# Shaping a nanobody against a bacterial response regulator

A phenylalanine sits between two prolines in a loop of the target, a bacterial two-component system response regulator. Beside it runs a helix bearing both glutamates and hydrophobic side chains. All structures and binding outcomes here are computational predictions, not experimental measurements.

Target sequence: MKKILIVEDQEEIRELIRVTLEFDDYDIQEAPNGDEGLRKAASFRPDLILLDVMMPGGLNGLQVCQRIKSDAALKRTKVILLTARGQEADRQAGLQAGADEYLIKPFSPLELMKVIGKVIR

Starting nanobody: EVQLVESGGGLVEAGGSLRLSCVASGLTSSILAMAWFRQVPGQEREFVSHIRWATGRTYYADSVKGRFTISRDNAKNAMYLQMNELKPDDTAVYYCAASAVITAELSRPELYAFWGQGTQVTVSS

In silico complex, binder last:
């Protein structure tokens, strides 16, 4: 059973992602911000993190991605960044931070499942 | 494809009530939210209300809050708009719309890929 952590500050988006993923047999946890995302990444040891780039307050998604990719204990963890349309600089920064894939918001459930399938088999 | 058919429009006196219906058919499992918009000739479509399909959570434009109630029946793939305390300013063509994208914002028409043909609501003074 693959383990997925959803890191997204907007509750409605987080809920819709969870409902979409519940069609498959995943072990799912959620975090509402970057700090909780890192804490749960360490304890849950997910196979995949769905990570929103634009999270106000503390750590943003690029910073979280950098921390995850630099942590030897999380070397198996894949990261899909959720980015806004027209943010080419965020895509380039994501590549530099080591993100495995990106998904442009807004997206359909099918688009989400397709990108997940590319990253975890 | 999703097809949407509205019904329930008509002529009503100010202060009266109407109930609009929208029945969805086709690939309805793709629907994540449904909404009502309305349009007066020569104006842009105005958001009225939306409902999240899985959870039933609702949101209303300020101009109709407290007077209109959106609801759904998932078994029938139907959405309803109960319109109470109708005013002449509520006169418009009412459109049913459906969205199949994951988004927090649902008040803009461009987030809806599927639209009905509309049903006329006329409120006389």
């Amino acid at each position: 059973m693959k383990k997925i952590l959803i890191v997204e500050d907007q509750e409605e988006i987080r809920e819709l992602i969870r409902v979409t993923l519940e069609f498959d047999d995943y072990d799912i946890q959620e975090a509402p911000n970057g700090d909780e995302g890192l804490r749960k990444a360490a304890s849950f040891r997910p196979d995949l993190i769905l990570l929103d780039v634009m999270m106000p307050g503390g750590l943003n998604g690029l910073q979280v991605c950098q921390r995850i990719k630099s942590d030897a204990a999380l070397k198996r963890t894949k990261v899909i960044l959720l980015t806004a349309r027209g943010q080419e600089a965020d895509r380039q920064a994501g590549l530099q931070a080591g993100a495995d894939e990106y998904l442009i918001k807004p997206f359909s459930p099918l688009e989400l499942m397709k990108v997940i399938g590319k990253v975890i088999r | 494809e999703v097809q949407l058919v509205e019904s329930g429009g008509g002529l009503v006196e100010a202060g009266g009530s109407l109930r609009l219906s929208c029945v969805a058919s086709g690939l309805t499992s793709s629907i994540l939210a449904m909404a009502w918009f309305r349009q007066v000739p020569g104006q842009e479509r105005e958001f009225v209300s939306h409902i999240r399909w899985a959870t039933g959570r609702t949101y209303y434009a300020d101009s109709v809050k407290g007077r209109f109630t959106i609801s759904r029946d998932n078994a029938k793939n139907a959405m309803y708009l109960q319109m109470n305390e109708l005013k002449p300013d509520d006169t418009a063509v009412y459109y049913c719309a459906a969205s199949a994208v994951i988004t927090a914002e649902l008040s803009r028409p461009e987030l809806y890929a599927f639209w009905g043909q509309g049903t006329q609501v006329t409120v006389s003074s």

Numbering runs sequentially along each chain, without an antibody scheme. Mutations are always in the binder, and each design is built on and compared with the template, the best design so far.

Initially, binder Ile102 in CDR3 lies against target Ile13, Leu16, Ile17, Phe107 and Pro109, sharing a backbone hydrogen bond with Phe107. In CDR2, Arg52 forms a salt bridge with target Glu12, and Arg57 with Glu12 and Glu15.

## The CDR3 loop and the CDR2 arginines

Q: What do p.Arg52Ala, p.Ile102Trp and p.Leu111Glu do together?

A: They are expected to reduce affinity greatly, and no reliable pose emerges. Alanine cannot keep the salt bridge to target Glu12, and tryptophan may be too bulky for isoleucine's place, but the effects cannot be separated.

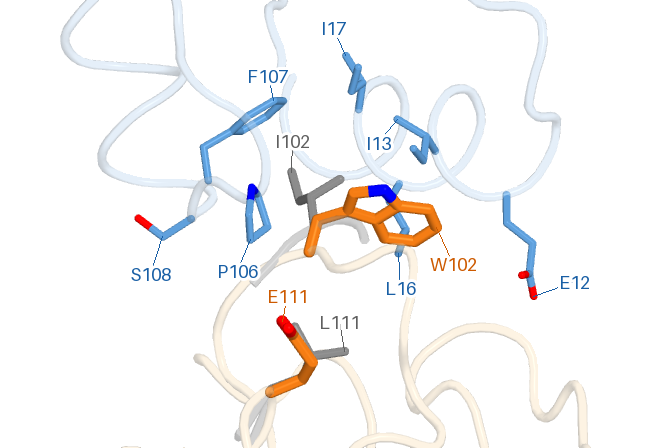
Mutations p.Ile102Trp and p.Leu111Glu are overlaid on the template's pose near target Ile13, Pro106 and Phe107, with old side chains gray, new ones orange and target residues blue. Only one of the repeated predictions is pictured each time, with dashes for its possible hydrogen bonds; only those that persist from model to model count as bonds in the text.

Q: How do the neutral amides p.Arg52Asn and p.Arg57Gln fare?

A: The calculation strongly disfavors them. The binder cannot be placed with confidence, perhaps because it gives up its salt bridges to target Glu12 and Glu15 with little in return.

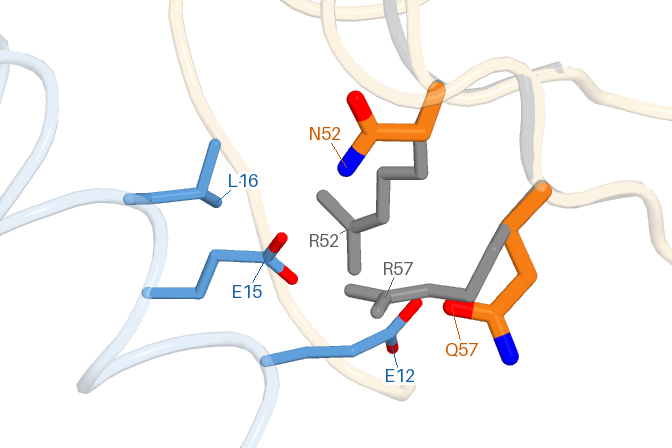
Mutations p.Arg52Asn and p.Arg57Gln are overlaid on the template's pose beside target Glu12, Glu15 and Leu16.

Q: What follows from p.Ala100Gly with p.Ile102Leu?

A: The predicted effect is strongly negative, and the pose becomes uncertain. Binder Ala100 only grazes target Ser108 and Pro109, but glycine may loosen CDR3, while leucine's different branching may fit less well.

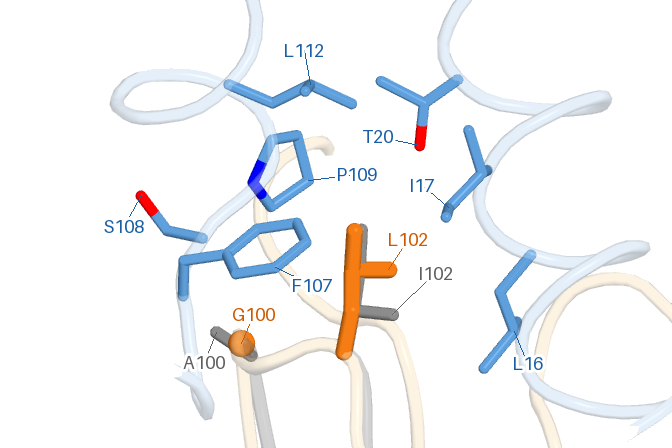
Mutations p.Ile102Leu and p.Ala100Gly appear with target Leu16, Phe107 and Pro109.

Q: And p.Ile102Met with p.Leu111Tyr?

A: Predicted affinity is about unchanged, so the template stays. Methionine keeps the backbone hydrogen bond and trades target Ile13 for Thr20. Tyrosine rests on target Pro106, which leucine only brushes, while binder Arg57 stops packing against target Glu12.

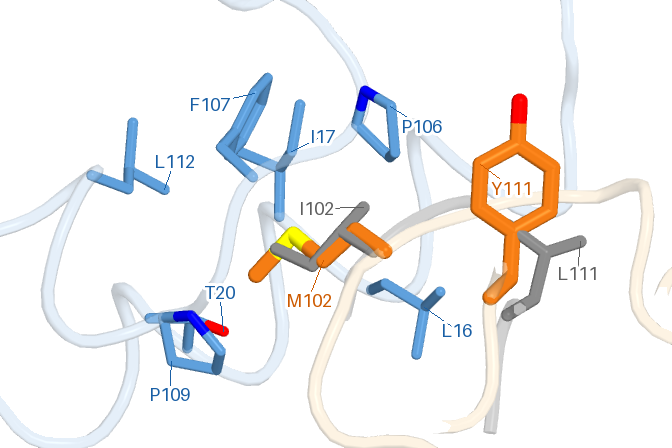
Mutations p.Ile102Met and p.Leu111Tyr appear with target Thr20, Pro106 and Phe107.

Q: What comes of p.Thr55Lys and p.Val101Met?

A: The calculation is essentially indifferent, and neither is kept. Lysine adds a salt bridge to target Glu15, and methionine extends to target Ser108. Losses may offset such gains: binder Arg52 drops its bridge to target Glu12, and binder Ile102 leaves target Ile13.

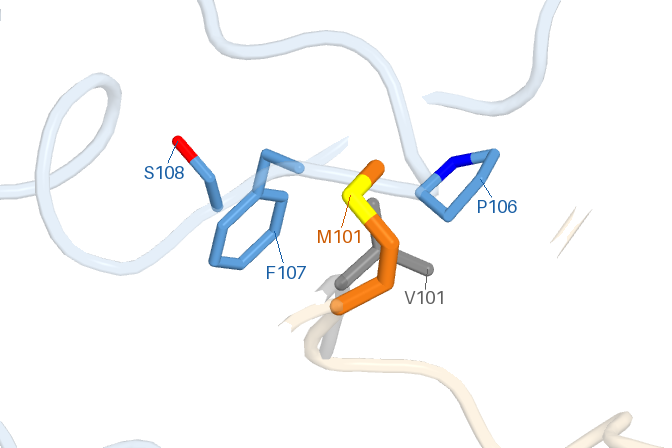
Mutation p.Val101Met appears with target Pro106, Phe107 and Ser108.

Q: How does p.Leu32Trp combine with p.Ile102Val?

A: This design is expected to reduce affinity sharply, and it has no dependable pose. Both original side chains touch target Pro109, so enlarging one while shortening the other may spoil their shared fit.

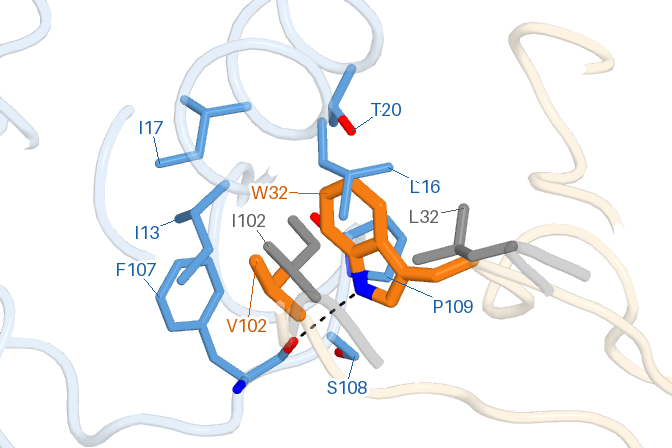
Mutations p.Ile102Val and p.Leu32Trp appear with target Leu16, Phe107 and Pro109.

Q: What happens with p.Arg57Pro and p.Ile102Gln?

A: The predicted effect is roughly neutral, and the template stands. The binder adopts a different pose, however: proline makes no lasting contact, and glutamine leaves the hydrophobic patch for a backbone hydrogen bond to target Gln96. This is no evidence that the original patch accepts a polar residue.

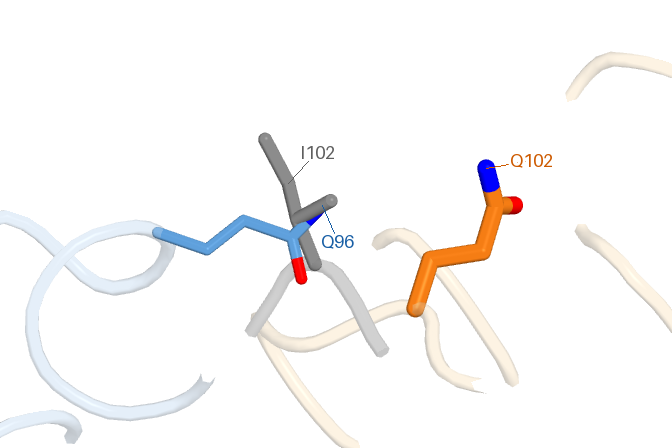
Mutation p.Ile102Gln appears near target Gln96, with the old binder overlaid on the new pose.

## The helix face and its rim

Q: What is the effect of p.Arg52Leu with p.Leu111Tyr?

A: The pair is strongly favored by the calculation and gives the new template. Leucine replaces a salt bridge with packing against target Glu12, Glu15 and Leu16, plausibly using the glutamates' nonpolar stems. Tyrosine again meets target Pro106.

Binder His50 gains a hydrogen bond to target Glu12 as binder Arg57 lets go of it, and binder Ser29 and Ala54 reach target Phe23 and Val19. Since the tyrosine also occurs in a neutral design, leucine seems the likelier cause, though neither is tested alone.

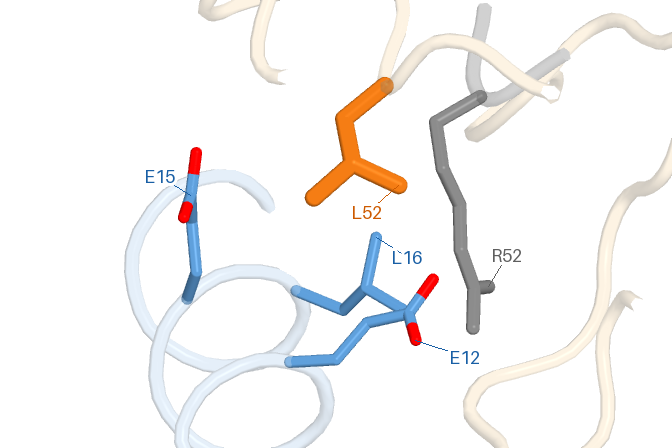
Mutation p.Arg52Leu appears with target Glu12, Glu15 and Leu16.

Q: Where do p.Leu52Arg, p.Ala100Val and p.Ala104Gly lead?

A: They are expected to reduce affinity. Arginine forms salt bridges with target Glu11 and Glu15, yet binder Ser29, Arg57 and Tyr59 lose packing. Glycine weakens contact with target Ile13, and valine remains peripheral. New salt bridges do not guarantee a better prediction.

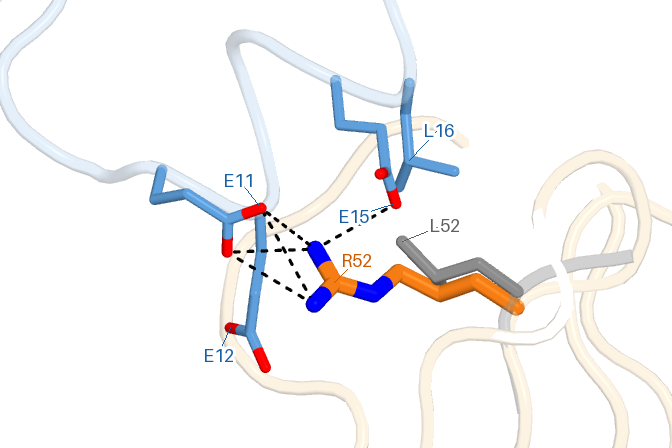
Mutation p.Leu52Arg appears with target Glu11, Glu12, Glu15 and Leu16.

Q: What about p.Arg57His, p.Ala104Gly and p.Leu106Phe?

A: The predicted effect is positive, and all three enter the template. Histidine hydrogen-bonds to target Glu15 in place of arginine's salt bridges, and phenylalanine settles against target Leu16, which leucine hardly reaches. Glycine again loosens contact with target Ile13, but binder Val101 and Ile102 gain packing along the target loop. A closer overall fit may outweigh the lost charge pairing.

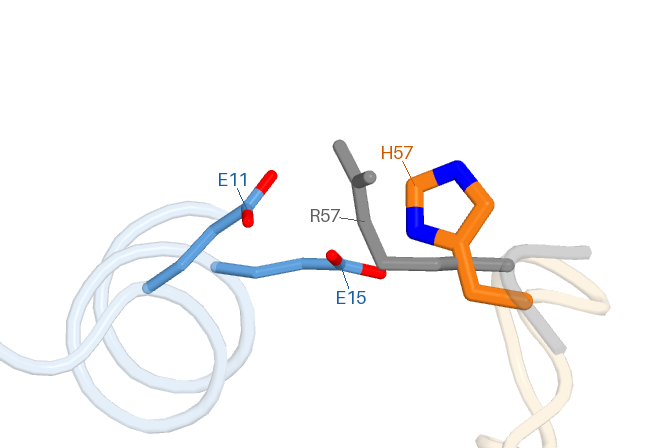
Mutation p.Arg57His appears with target Glu11 and Glu15.

Q: How do p.Leu32Ser, p.His50Met and p.Tyr59Arg fare?

A: They are heavily disfavored by the calculation. Arginine gains a salt bridge to target Glu12, but methionine loses the hydrogen bond to it. Serine shifts from target Pro109 to Leu16, and binder His57 loses its hydrogen bond to target Glu15. The added charge apparently cannot repay these losses.

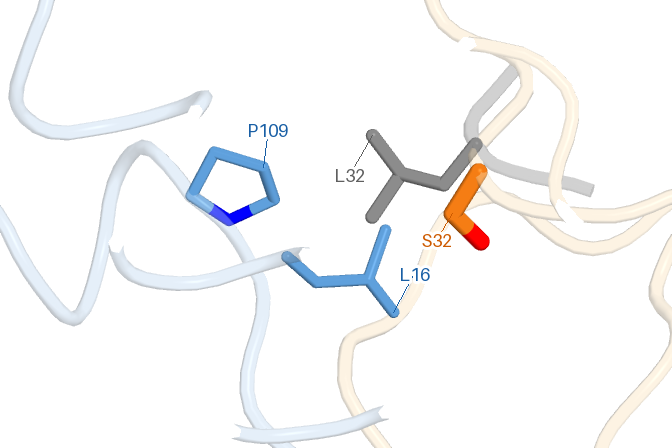
Mutation p.Leu32Ser appears with target Leu16 and Pro109.

Q: What results from p.Leu32Gln and p.Ala54Asp?

A: The predicted effect is large and negative. Contacts alone do not explain it: glutamine still touches target Pro109, and aspartate packs more closely on target Val19. Stripping water from polar groups against nonpolar surfaces may be the cost.

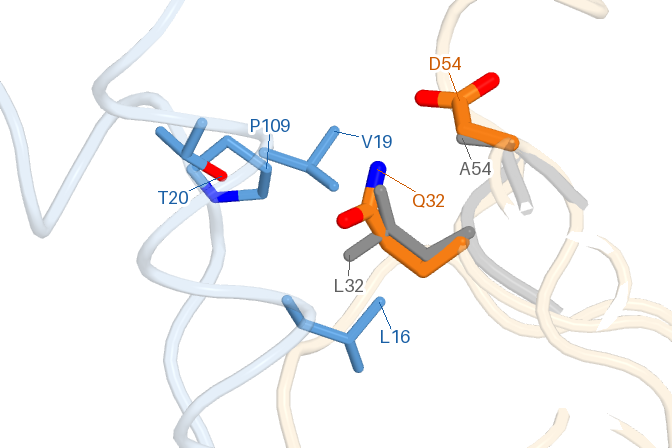
Mutations p.Leu32Gln and p.Ala54Asp appear with target Val19 and Pro109.

## Around the target's phenylalanine loop

Q: What do p.Leu32Gly and p.Ile102Thr do?

A: They are expected to reduce affinity substantially, leaving the pose unresolved. Glycine removes the side chain covering target Pro109, and threonine would bring a hydroxyl into the hydrophobic patch. Either could be responsible.

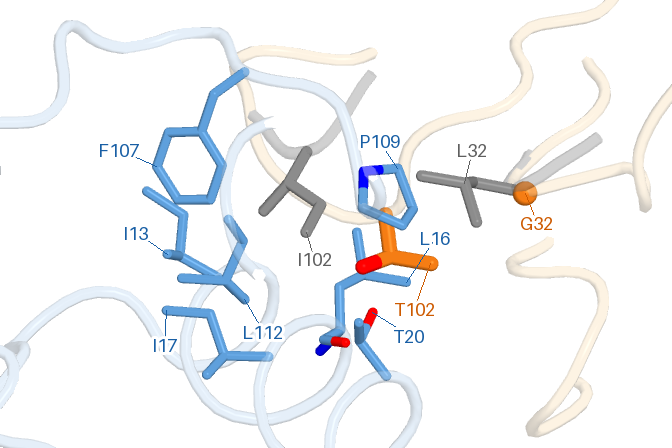
Mutations p.Ile102Thr and p.Leu32Gly are overlaid on the template's pose near target Ile13, Phe107 and Pro109.

Q: How does p.Ala100Phe pair with p.Tyr111Met?

A: This design is expected to enhance affinity and becomes the template. The contacts offer no clear reason: phenylalanine, like alanine, only skims target Ser108 and Pro109, while methionine takes over tyrosine's packing against target Pro106.

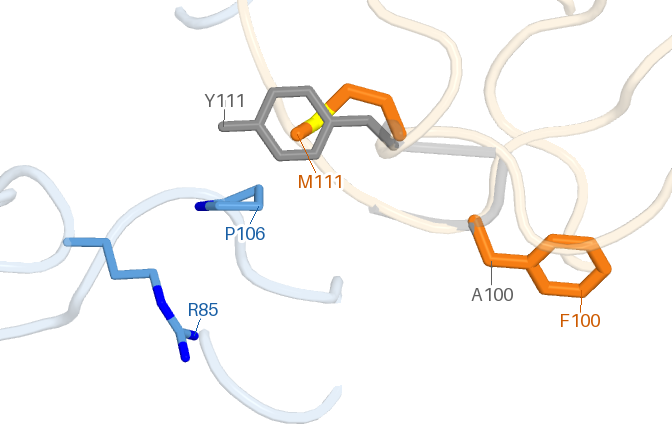
Mutations p.Tyr111Met and p.Ala100Phe appear with target Arg85 and Pro106.

Q: What follows from p.Val101Ile and p.Thr103Leu?

A: The calculation strongly disfavors them and yields no trustworthy pose. In the template, valine lies against target Pro106 and Phe107, while threonine makes only glancing contacts. Extra bulk on either side of binder Ile102 may unseat it.

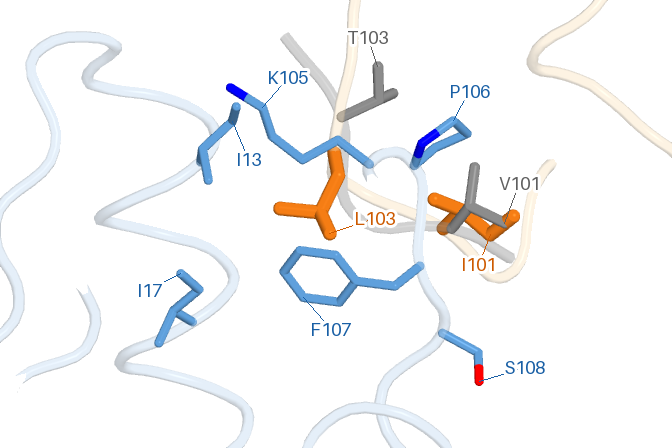
Mutations p.Val101Ile and p.Thr103Leu are overlaid on the template's pose near target Ile13, Pro106 and Phe107.

Q: What comes of p.Phe100Trp, p.Ile102Pro and p.Phe106Tyr?

A: The predicted effect is strongly negative, with no reliable placement. Proline lacks an amide hydrogen and may disrupt the backbone pairing with target Phe107. Tyrosine's hydroxyl near target Glu12 and Leu16, or tryptophan's bulk, could also contribute.

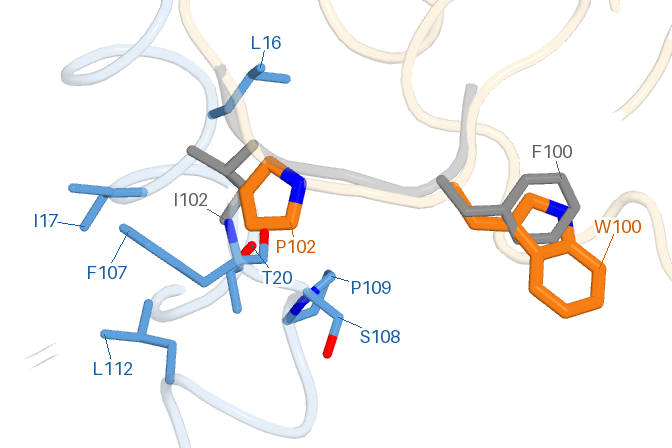
Mutations p.Ile102Pro and p.Phe100Trp are overlaid on the template's pose near target Leu16, Phe107 and Pro109.

## The whole interface

The best design carries p.Arg52Leu, p.Arg57His, p.Ala100Phe, p.Ala104Gly, p.Leu106Phe and p.Leu111Met. The calculation strongly favors it over the start, and its interface is predicted with confidence.

Best design: EVQLVESGGGLVEAGGSLRLSCVASGLTSSILAMAWFRQVPGQEREFVSHILWATGHTYYADSVKGRFTISRDNAKNAMYLQMNELKPDDTAVYYCAASFVITGEFSRPEMYAFWGQGTQVTVSS

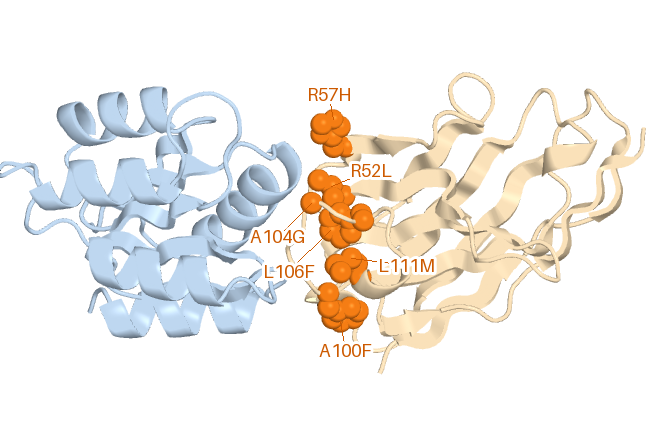
The whole complex shows the target in pale blue and the binder in pale orange, with side chains that differ from the start as orange spheres.

The predictions favor a hydrophobic anchor at binder position 102, lying between helix and loop and paired with the backbone of target Phe107. Isoleucine serves, and methionine appears tolerated. Around it, they favor nonpolar cover: binder Leu32 on target Pro109, binder Val101 and Met111 on target Pro106, and binder Phe106 on target Leu16.

Along the acidic helix, they favor packing by binder Leu52 and Tyr59, with hydrogen bonds from binder His50 to target Glu12 and from binder Thr55 and His57 to target Glu15. Extra salt bridges bring no dependable gain.

Disfavored designs put polar groups at binder positions 32 and 54, swap both CDR2 arginines for amides, enlarge both neighbors of the anchor, or replace it with tryptophan, leucine, valine, threonine or proline. Because every design combines mutations, these preferences remain inferences about the individual positions.